# Editing an antibody Fv against LYR motif-containing protein 2

Target, LYR motif-containing protein 2: MSVSRFPPATLNLKQFLQRQKVLGLYRNMLRTIRQVPEEADRKYLKDWAREEFKRNKEATDQDAIRMMITQANNHLEELKRSLALAGR

Starting Fv, numbered sequentially along each chain: VH: QVQLQQSGPRLVRPSQTLSLTCAISGDSMRSFLLNPSWIRQSPSRGLEWLGRTFSYSSGGDDYAVSVKSRITVNPDTSRNQFTLQLNSVTPEDTALYYCARLPLFGPPPPKDREYWGQGTLVTVSS VL: QSALTQPASVSGSPGQSITISCTGTSSVVGSLNSVSWYQQHPDKAPKVLLYEVSKRPSGVSSRFSGSKSGNTASLTISGLQAEDQADYHCSSLDKNLRLVFGGGTKLTVL

The two are predicted to dock like this:
Amino acid sequence: MSVSRFPPATLNLKQFLQRQKVLGLYRNMLRTIRQVPEEADRKYLKDWAREEFKRNKEATDQDAIRMMITQANNHLEELKRSLALAGR
Amino acid sequence: QVQLQQSGPRLVRPSQTLSLTCAISGDSMRSFLLNPSWIRQSPSRGLEWLGRTFSYSSGGDDYAVSVKSRITVNPDTSRNQFTLQLNSVTPEDTALYYCARLPLFGPPPPKDREYWGQGTLVTVSS
Amino acid sequence: QSALTQPASVSGSPGQSITISCTGTSSVVGSLNSVSWYQQHPDKAPKVLLYEVSKRPSGVSSRFSGSKSGNTASLTISGLQAEDQADYHCSSLDKNLRLVFGGGTKLTVL
Repeated sequence: MSVSRFPPATLNLKQFLQRQKVLGLYRNMLRTIRQVPEEADRKYLKDWAREEFKRNKEATDQDAIRMMITQANNHLEELKRSLALAGR
Repeated sequence: QVQLQQSGPRLVRPSQTLSLTCAISGDSMRSFLLNPSWIRQSPSRGLEWLGRTFSYSSGGDDYAVSVKSRITVNPDTSRNQFTLQLNSVTPEDTALYYCARLPLFGPPPPKDREYWGQGTLVTVSS
Repeated sequence: QSALTQPASVSGSPGQSITISCTGTSSVVGSLNSVSWYQQHPDKAPKVLLYEVSKRPSGVSSRFSGSKSGNTASLTISGLQAEDQADYHCSSLDKNLRLVFGGGTKLTVL
């Protein structure tokens, strides 16, 4: 796992559960990225995903976090669709 | 240095097929992330995304609704190029056509991963 | 009719700040951070200035900044220079992840 654990003592229950959703999406994204054929493309996608997760980790506004989750889901679905079309 | 060089006719008659070619130098077309794409520009409509293809698949193309019934974007990995075919053109298809390699997640990540051709002005008239 | 609405033109004097707006729907602008901005000089292909609302590619001046509020994204150019005279286009992804562009804004530097 390339992501460090969250600081647990500073989050309320709602924030903790939401962070677990985001962490799950990040892990799913990394698993999906492994299926991309070219190493340079995988490196680019991993770097991009890491920066998105880092930005989300620092967010405290609930509406901003919800938008980030929605956008991450959309990116994940587009990547999966693209892999399926390429026969992966 | 990666470059996209466009070629094709500048005058096309109504009802004919517009065909343009985009040749890539300095990099392999073989990339999952950078989709061969076509964009056109006219004074009345501005920039208009037409569609993309995936470099390794002909069945996964994604086209703008406005042209979906008439457009094909074909990769040709053996020549490191891709083409636009737009059937049944009308004067409304007169525009400056650009080829591009655009990132998978829509508009682009850092500038060194998005590339545009020089543009080809195509006039559709009798 | 563009899915994203921009003013047709804006102007400013050297050293001033100007802002160009890009308004769409909640599905195109409000709900997603997929807005990009392109600069286009005459007879040149568009070049990316900003992506994901406010991120600058390497090599783009910090004078270019972006923000979003509701269904409107904004490009701000501070310290306006003569070389900034160009056309500016916003773009985003629609619900089907297809690229859509605004109508473009001509910036004149007085």

However plausible, all structures and binding effects here are computed predictions, not measurements.

## H:F32N/H:L33H

How does H:F32N/H:L33H compare with the starting incumbent? (H: and L: mark the binder's heavy and light chains; target residues have no prefix.)

Result: It probably underperforms by a wide margin. In the incumbent, H:F32 nestles among V36, P37, L79, S82 and L83, while H:L33 lies against D41, Y44 and L45. The variant cannot be placed reliably, but polar replacements plausibly suit this largely hydrophobic surface poorly.

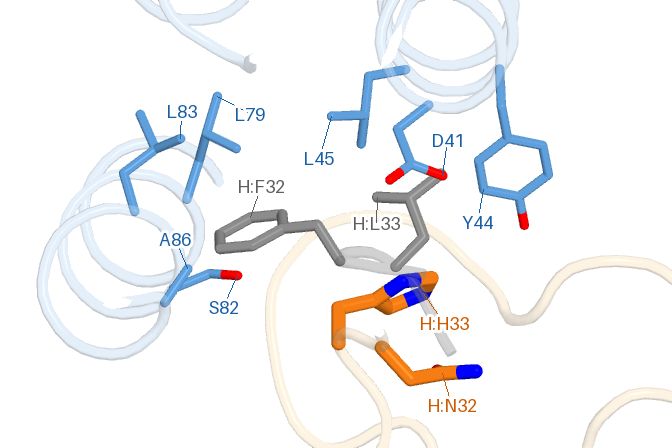
H:F32N/H:L33H near Y44, L45, L79 and L83, with old side chains gray, new ones orange and target residues blue. Only one of the repeated predictions is pictured each time, with dashes for its possible hydrogen bonds; the text goes by what most predictions agree on, which may be fewer bonds.

## H:R52D/H:P109N

How would binding shift with H:R52D/H:P109N?

Result: It would likely weaken greatly. H:R52 forms a salt bridge with E78, and H:P109 rests on Y44. Aspartate could repel E78, and asparagine could loosen CDR-H3, though no dependable pose supports either idea.

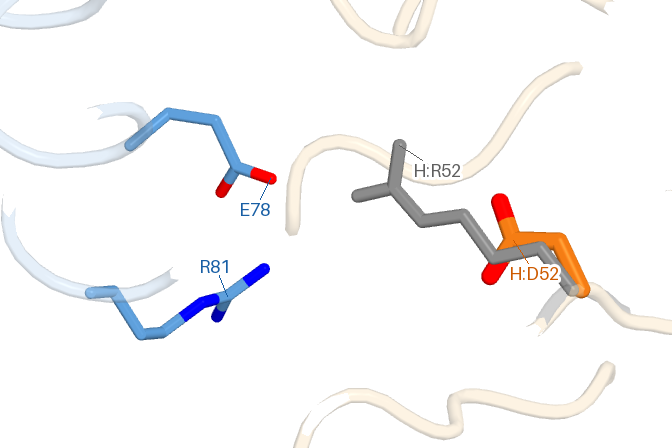
H:R52D beside E78 and R81, overlaid on the earlier pose.

## H:R30N/H:S57L/L:S31I

Does H:R30N/H:S57L/L:S31I give better affinity than the incumbent has?

Result: No, predicted affinity is poorer. H:R30 has no stable contact, H:S57 grazes L85, and L:S31 grazes M67. These sparse contacts do not explain the decline, and the variant's pose is uncertain.

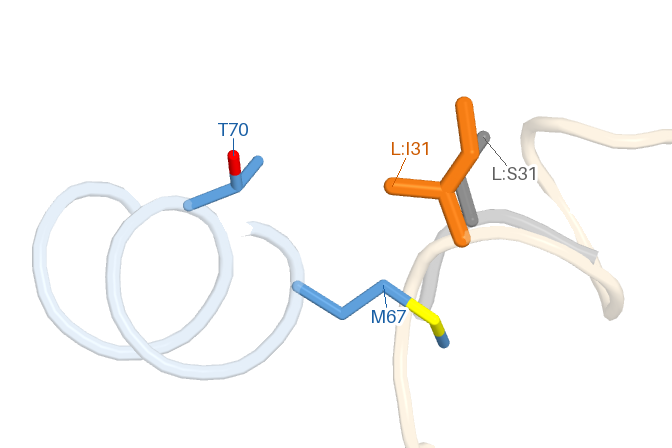
L:S31I beside M67 and T70, overlaid on the earlier pose.

## H:S57F/H:G60F

Does the H:S57F/H:G60F design bind less well than the incumbent?

Result: Yes, it is predicted to bind less well. Both original CDR-H2 residues only brush L85. Two aromatic rings may crowd the loop, or losing glycine may restrict its turn, but the new contacts cannot be established.

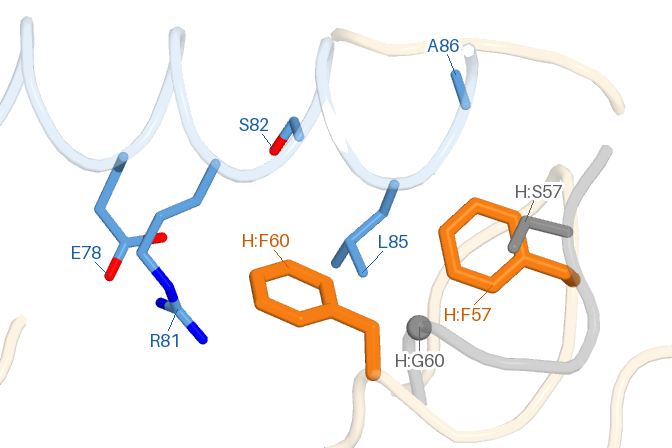
H:S57F/H:G60F near R81, S82, L85 and A86.

## H:S57M/H:G59M

How does H:S57M/H:G59M fare against the incumbent?

Result: It probably underperforms. Again, two small residues at the edge of L85 grow, and no reliable pose emerges. Methionine is flexible, so this loop may simply take hydrophobic bulk poorly.

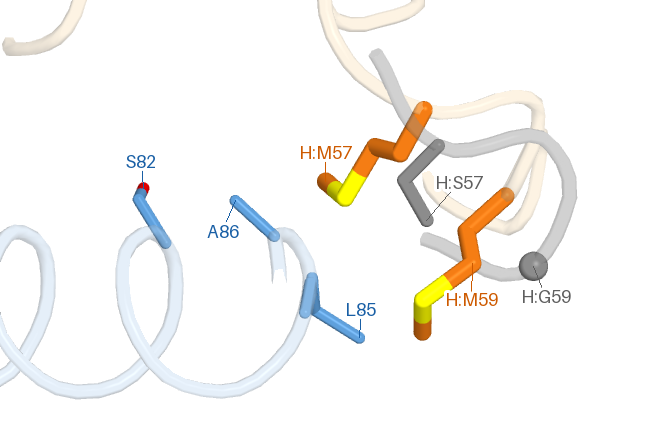
H:S57M/H:G59M near S82, L85 and A86, overlaid on the earlier pose.

## H:P110R/L:G30R

What would happen to binding with H:P110R/L:G30R?

Result: It would probably strengthen, and both edits carry forward. H:R110 keeps proline's contact with Y44. Where L:G30 had no steady partner, L:R30 lies against N74, hydrogen-bonds to it and forms a salt bridge with E77. The pose shifts, bringing H:S57 against A86, H:D62 against L85, and H:G60 into a backbone hydrogen bond with L85. The new charge pair is an attractive explanation, although neither edit is tested alone.

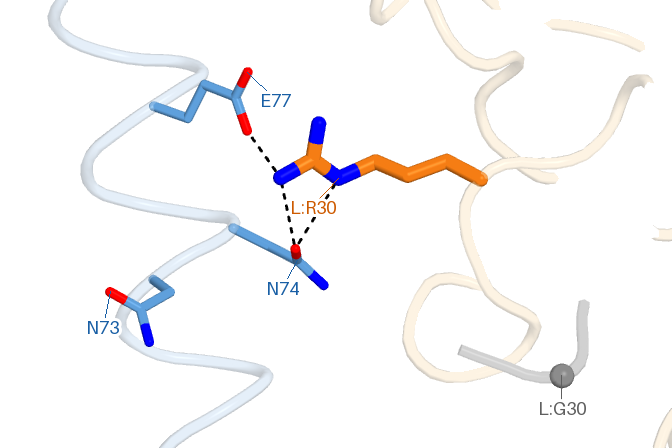
L:G30R near N73, N74 and E77, with the old binder overlaid on the new pose.

## H:L104T/L:N33L

Does H:L104T/L:N33L improve on the incumbent's affinity?

Result: Yes, predicted affinity is better, and this design becomes the incumbent. H:T104 gives up leucine's contact with S82. L:L33 retains M67 and adds packing and a backbone hydrogen bond with Q71. Elsewhere, H:P107 meets W48 and L:R30 pairs with E78, while L:K55 loses a salt bridge with E52. Together, the gains apparently outweigh the losses.

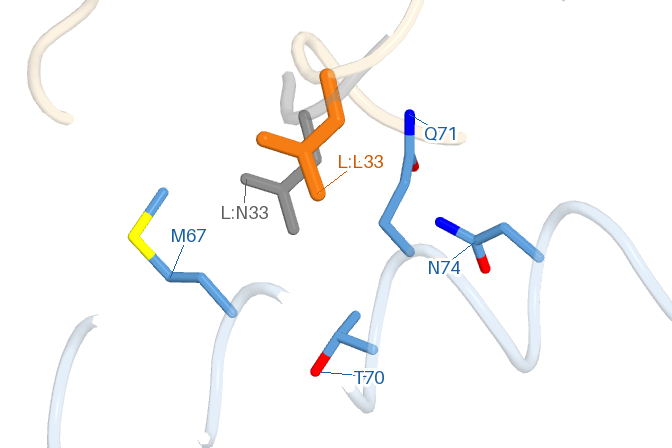
L:N33L among M67, T70, Q71 and N74.

## H:R110N/L:L33P

Is H:R110N/L:L33P a weaker binder than the incumbent?

Result: Yes, it is expected to be weaker. H:N110 only skims Y44, where arginine packed. L:P33 loses the packing on M67 and Q71 along with the backbone hydrogen bond, and the bridge from L:R30 to E78 breaks. Proline's constrained backbone may distort CDR-L1.

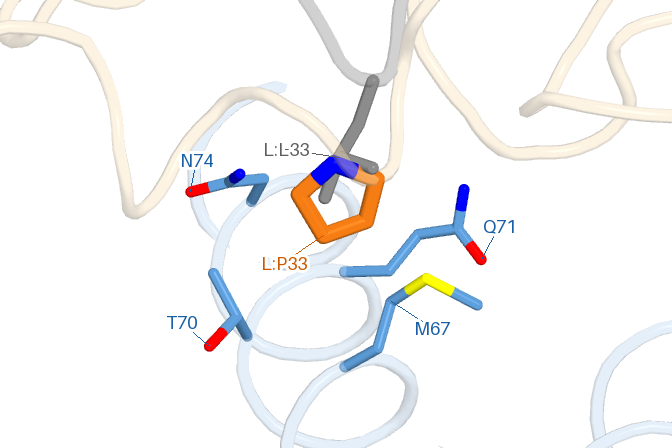
L:L33P among M67, T70, Q71 and N74.

## H:F105L/L:S31Y/L:L33D

How does H:F105L/L:S31Y/L:L33D measure up to the incumbent?

Result: It probably outperforms it, and all three edits stay. H:F105 originally sat among L45, W48, H75 and L79, but in the incumbent it merely grazes S82. H:L105 regains that pocket, perhaps because leucine fits the shifted pose more easily.

L:Y31 turns serine's faint touch on N74 into packing against N74 and E77, with a hydrogen bond to E77. L:D33 keeps M67 and the backbone bond to Q71, while its other packing contact moves from Q71 to T70. Elsewhere, H:R52 bonds to S82, L:S34 bonds to N74 and H:P108 meets Y44, while links from H:S31 to D41, H:P107 to W48 and L:R30 to E78 disappear. No single edit can claim the gain.

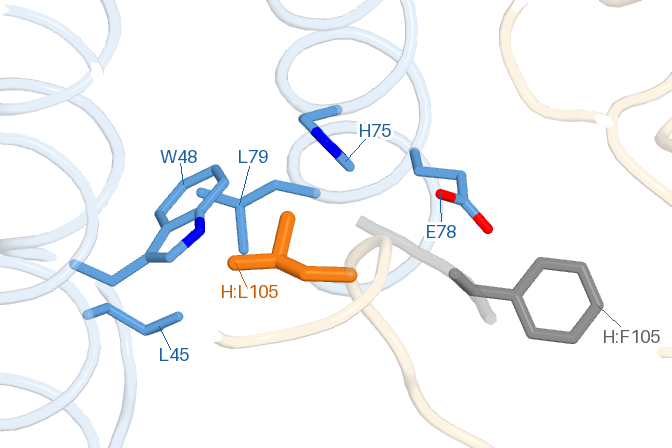
H:F105L among L45, W48, H75 and L79, with the old binder overlaid on the new pose.

## H:P108V/H:R110I

How would binding respond to H:P108V/H:R110I?

Result: It would probably not shift, so the incumbent stays. H:V108 trades Y44 for W48 and H75, and H:I110 loses arginine's now marginal contact with Y44. H:L105 swaps H75 for E78, and H:Y56 leaves E38. The packing seems redistributed without net benefit.

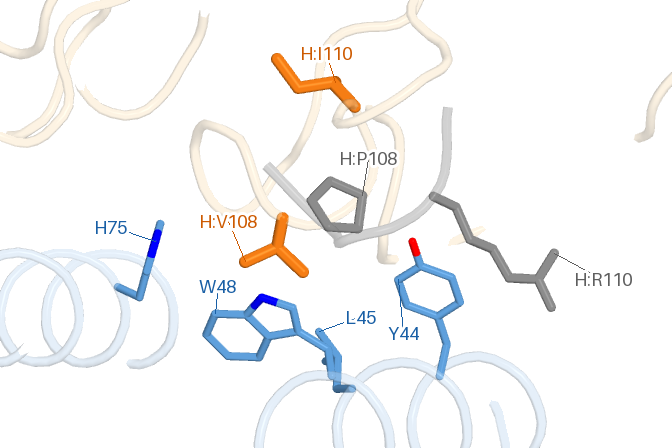
H:P108V/H:R110I near Y44, L45, W48 and H75.

## H:S31K/L:L97N

Does H:S31K/L:L97N raise affinity above the incumbent's?

Result: No, computed affinity is far poorer. H:K31 loses serine's light touch on D41. L:L97 lies along E77 and R81, whereas asparagine only brushes N74. The pose shifts, and CDR-H2 loses contacts with E38, S82 and A86. New contacts from H:R52 and H:P107 apparently cannot compensate. Leucine may suit L:97 because even charged target side chains offer hydrocarbon stems for packing.

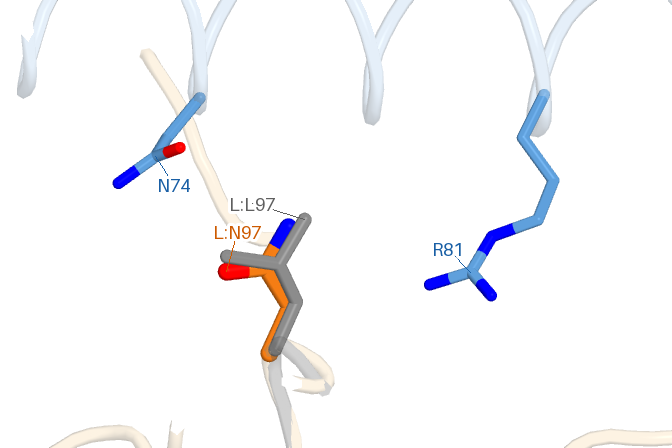
L:L97N near N74 and R81, with the old binder overlaid on the new pose.

## H:P109L/L:Y31N/L:D33N

Does H:P109L/L:Y31N/L:D33N bind less well than the incumbent?

Result: Yes, far less well in the prediction. H:L109 loses proline's contact with W48. L:N31 only grazes N74, giving up tyrosine's hold on E77, and L:R30 also loses its bridge to E77. L:N33 preserves M67 and the Q71 bond, so the other two edits look more suspect.

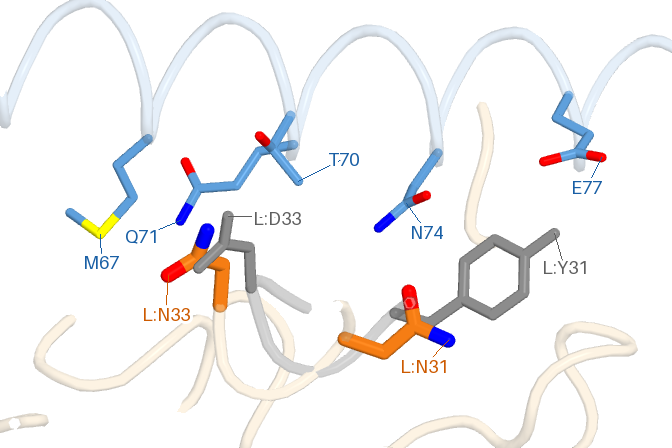
L:Y31N/L:D33N near M67, Q71, N74 and E77.

## H:P109L/L:V28D

How does H:P109L/L:V28D perform beside the incumbent?

Result: It probably underperforms severely. Neither residue at L:28 makes steady contact, while H:L109 leaves W48 and scarcely reaches Y44. H:L105 also loses W48, H:P108 loses Y44, and L:Y31 loses its hydrogen bond to E77. These spreading losses suggest altered loop shapes, to which either edit could contribute.

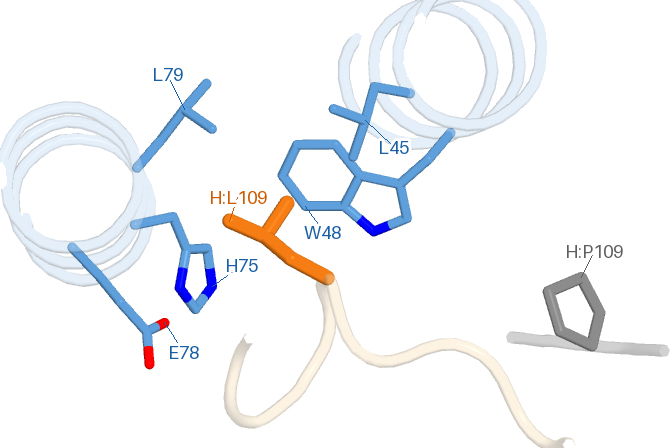
H:P109L with L45, W48, H75 and L79, the old binder overlaid on the new pose.

## H:F54P/L:R30L

How would binding change with H:F54P/L:R30L?

Result: It would likely weaken sharply. H:F54 covers S82, L85 and A86, and L:R30 pairs with E77. Neither replacement holds a contact, and the binder adopts a different pose. Removing an aromatic surface and a charge pair together may release two anchors.

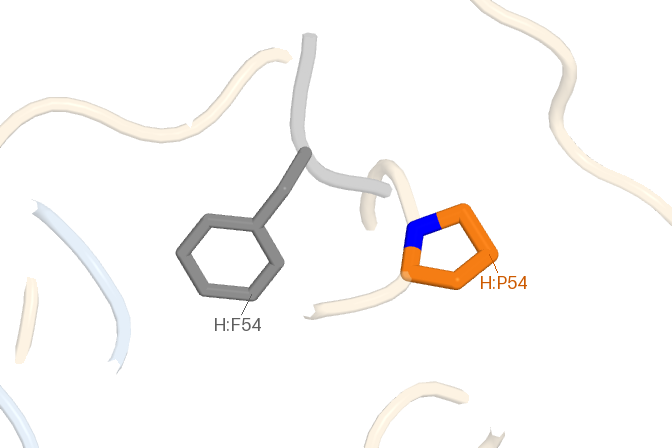
H:F54P, with the old binder overlaid on the new pose and no target residue near enough to draw.

## H:P109L/L:Y31N

Does H:P109L/L:Y31N offer better affinity than the incumbent?

Result: No, modelled affinity is much poorer. This time H:L109 keeps W48 and adds Y44, so losing W48 cannot explain every setback involving this edit. L:N31 hydrogen-bonds to N74 but lacks tyrosine's packing and its bond to E77. H:P108 leaves Y44, and hydrogen bonds from H:R52 to S82 and L:E52 to Q71 vanish. Proline's rigidity and tyrosine's reach may both matter.

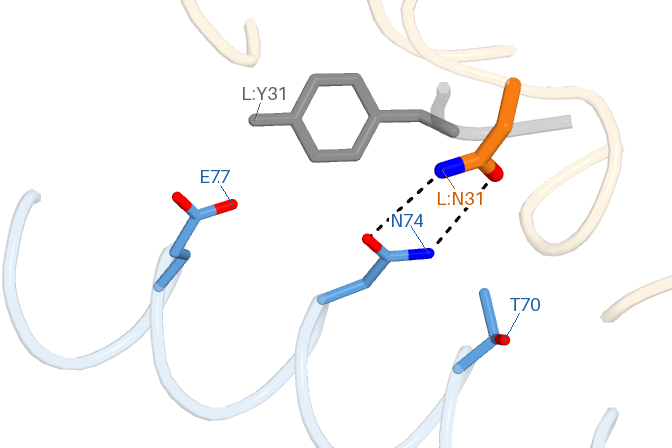
L:Y31N beside T70, N74 and E77.

## H:S31T/H:R52F/H:G106S

Does H:S31T/H:R52F/H:G106S hold the target less well than the incumbent?

Result: Yes, predicted binding is far weaker. Phenylalanine cannot reproduce a side-chain hydrogen bond from H:R52 to S82, although it removes a positive charge near R81. H:S31 brushes D41, and H:G106 brushes H75 and E78, where added bulk might interfere. Without a trustworthy pose, the cause stays open.

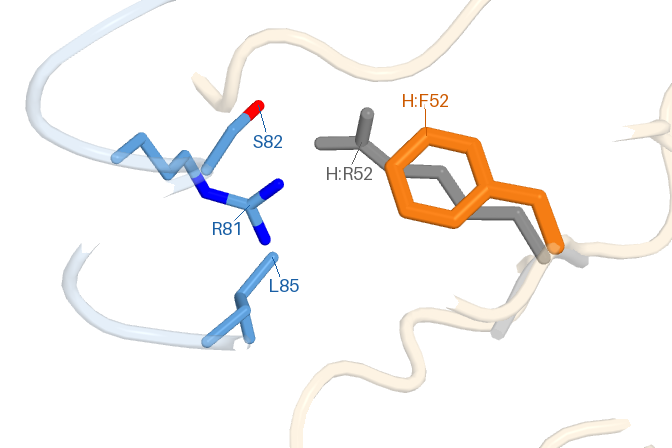
H:R52F near R81, S82 and L85, overlaid on the earlier pose.

## H:R110H/L:K55E

Where does H:R110H/L:K55E stand relative to the incumbent?

Result: It probably matches it and is not kept. H:H110 firms up the faint contact with Y44 through packing and a backbone hydrogen bond, as neighboring prolines rearrange their contacts. L:E55 gives up both lysine's salt bridge with E52, present again in the incumbent, and its repulsion from R55. Gains and losses may cancel.

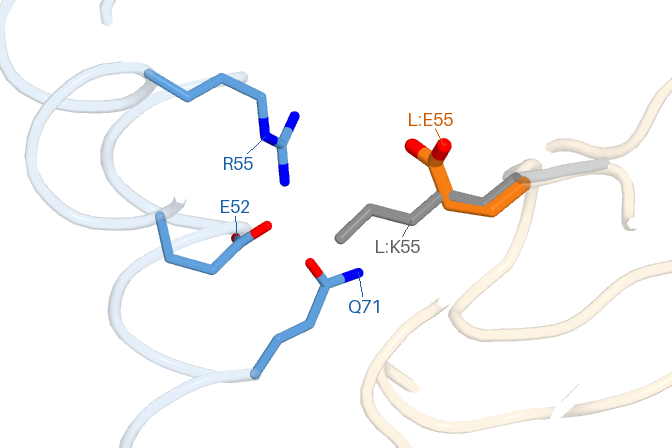
L:K55E near E52, R55 and Q71.

## H:Y56K/H:P108G/L:R30Q

How would binding move with H:Y56K/H:P108G/L:R30Q?

Result: It would probably stay about level, and the incumbent remains. H:K56 loses tyrosine's packing on P37 and E38, H:G108 leaves Y44, and L:Q30 gives up the E77 salt bridge. H:S31 gains a hydrogen bond to D41 and L:K55 escapes R55, but the contacts do not fully explain this tolerance.

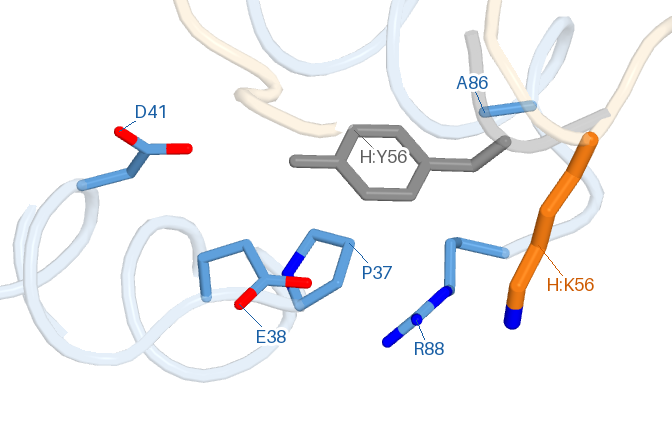
H:Y56K near P37, E38, D41 and A86.

## The resulting Fv

The best design overall comes from the H:F105L/L:S31Y/L:L33D step and is predicted to bind far better than the start. In total it carries H:L104T/H:F105L/H:P110R/L:G30R/L:S31Y/L:N33D.

Final Fv: VH: QVQLQQSGPRLVRPSQTLSLTCAISGDSMRSFLLNPSWIRQSPSRGLEWLGRTFSYSSGGDDYAVSVKSRITVNPDTSRNQFTLQLNSVTPEDTALYYCARLPTLGPPPRKDREYWGQGTLVTVSS VL: QSALTQPASVSGSPGQSITISCTGTSSVVRYLDSVSWYQQHPDKAPKVLLYEVSKRPSGVSSRFSGSKSGNTASLTISGLQAEDQADYHCSSLDKNLRLVFGGGTKLTVL

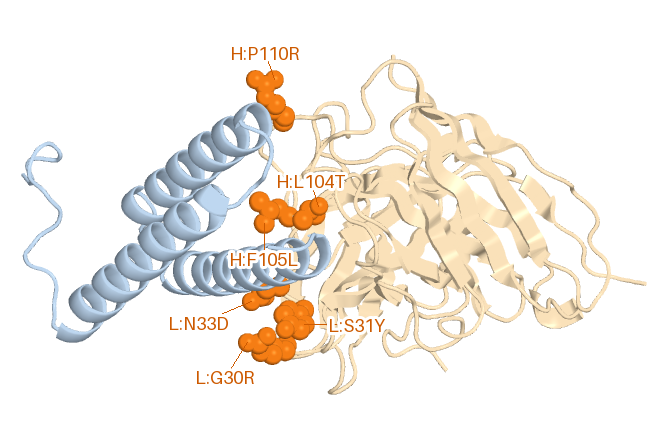
The whole final complex, with the target pale blue, the binder pale orange and side chains that differ from the start as orange spheres.

## What does this target want from a binder?

The predictions favor a hydrophobic heavy-chain core: aromatic H:F32 against V36, P37, L79 and L83, aliphatic H:L33 against Y44 and L45, H:L105 in the pocket beside W48, and aromatic H:F54 over L85. They also favor keeping rigid H:P109 and the hydrogen-bond donor H:R52.

On the light chain, they favor a hydrogen-bonding aromatic at L:31 facing N74 and E77, a nonpolar side chain at L:97 along R81, and a residue at L:33 that touches M67 while preserving the backbone bond to Q71, as both leucine and aspartate do. L:R30 complements E77 but appears replaceable in at least one combination, as do the residues at H:56, H:108, H:110 and L:55.

The predictions disfavor polar replacements at H:32, H:33 and L:97, hydrophobic bulk at H:57, H:59 and H:60, and proline at H:54 or L:33. Because every design combines edits, each preference for a single position remains an inference.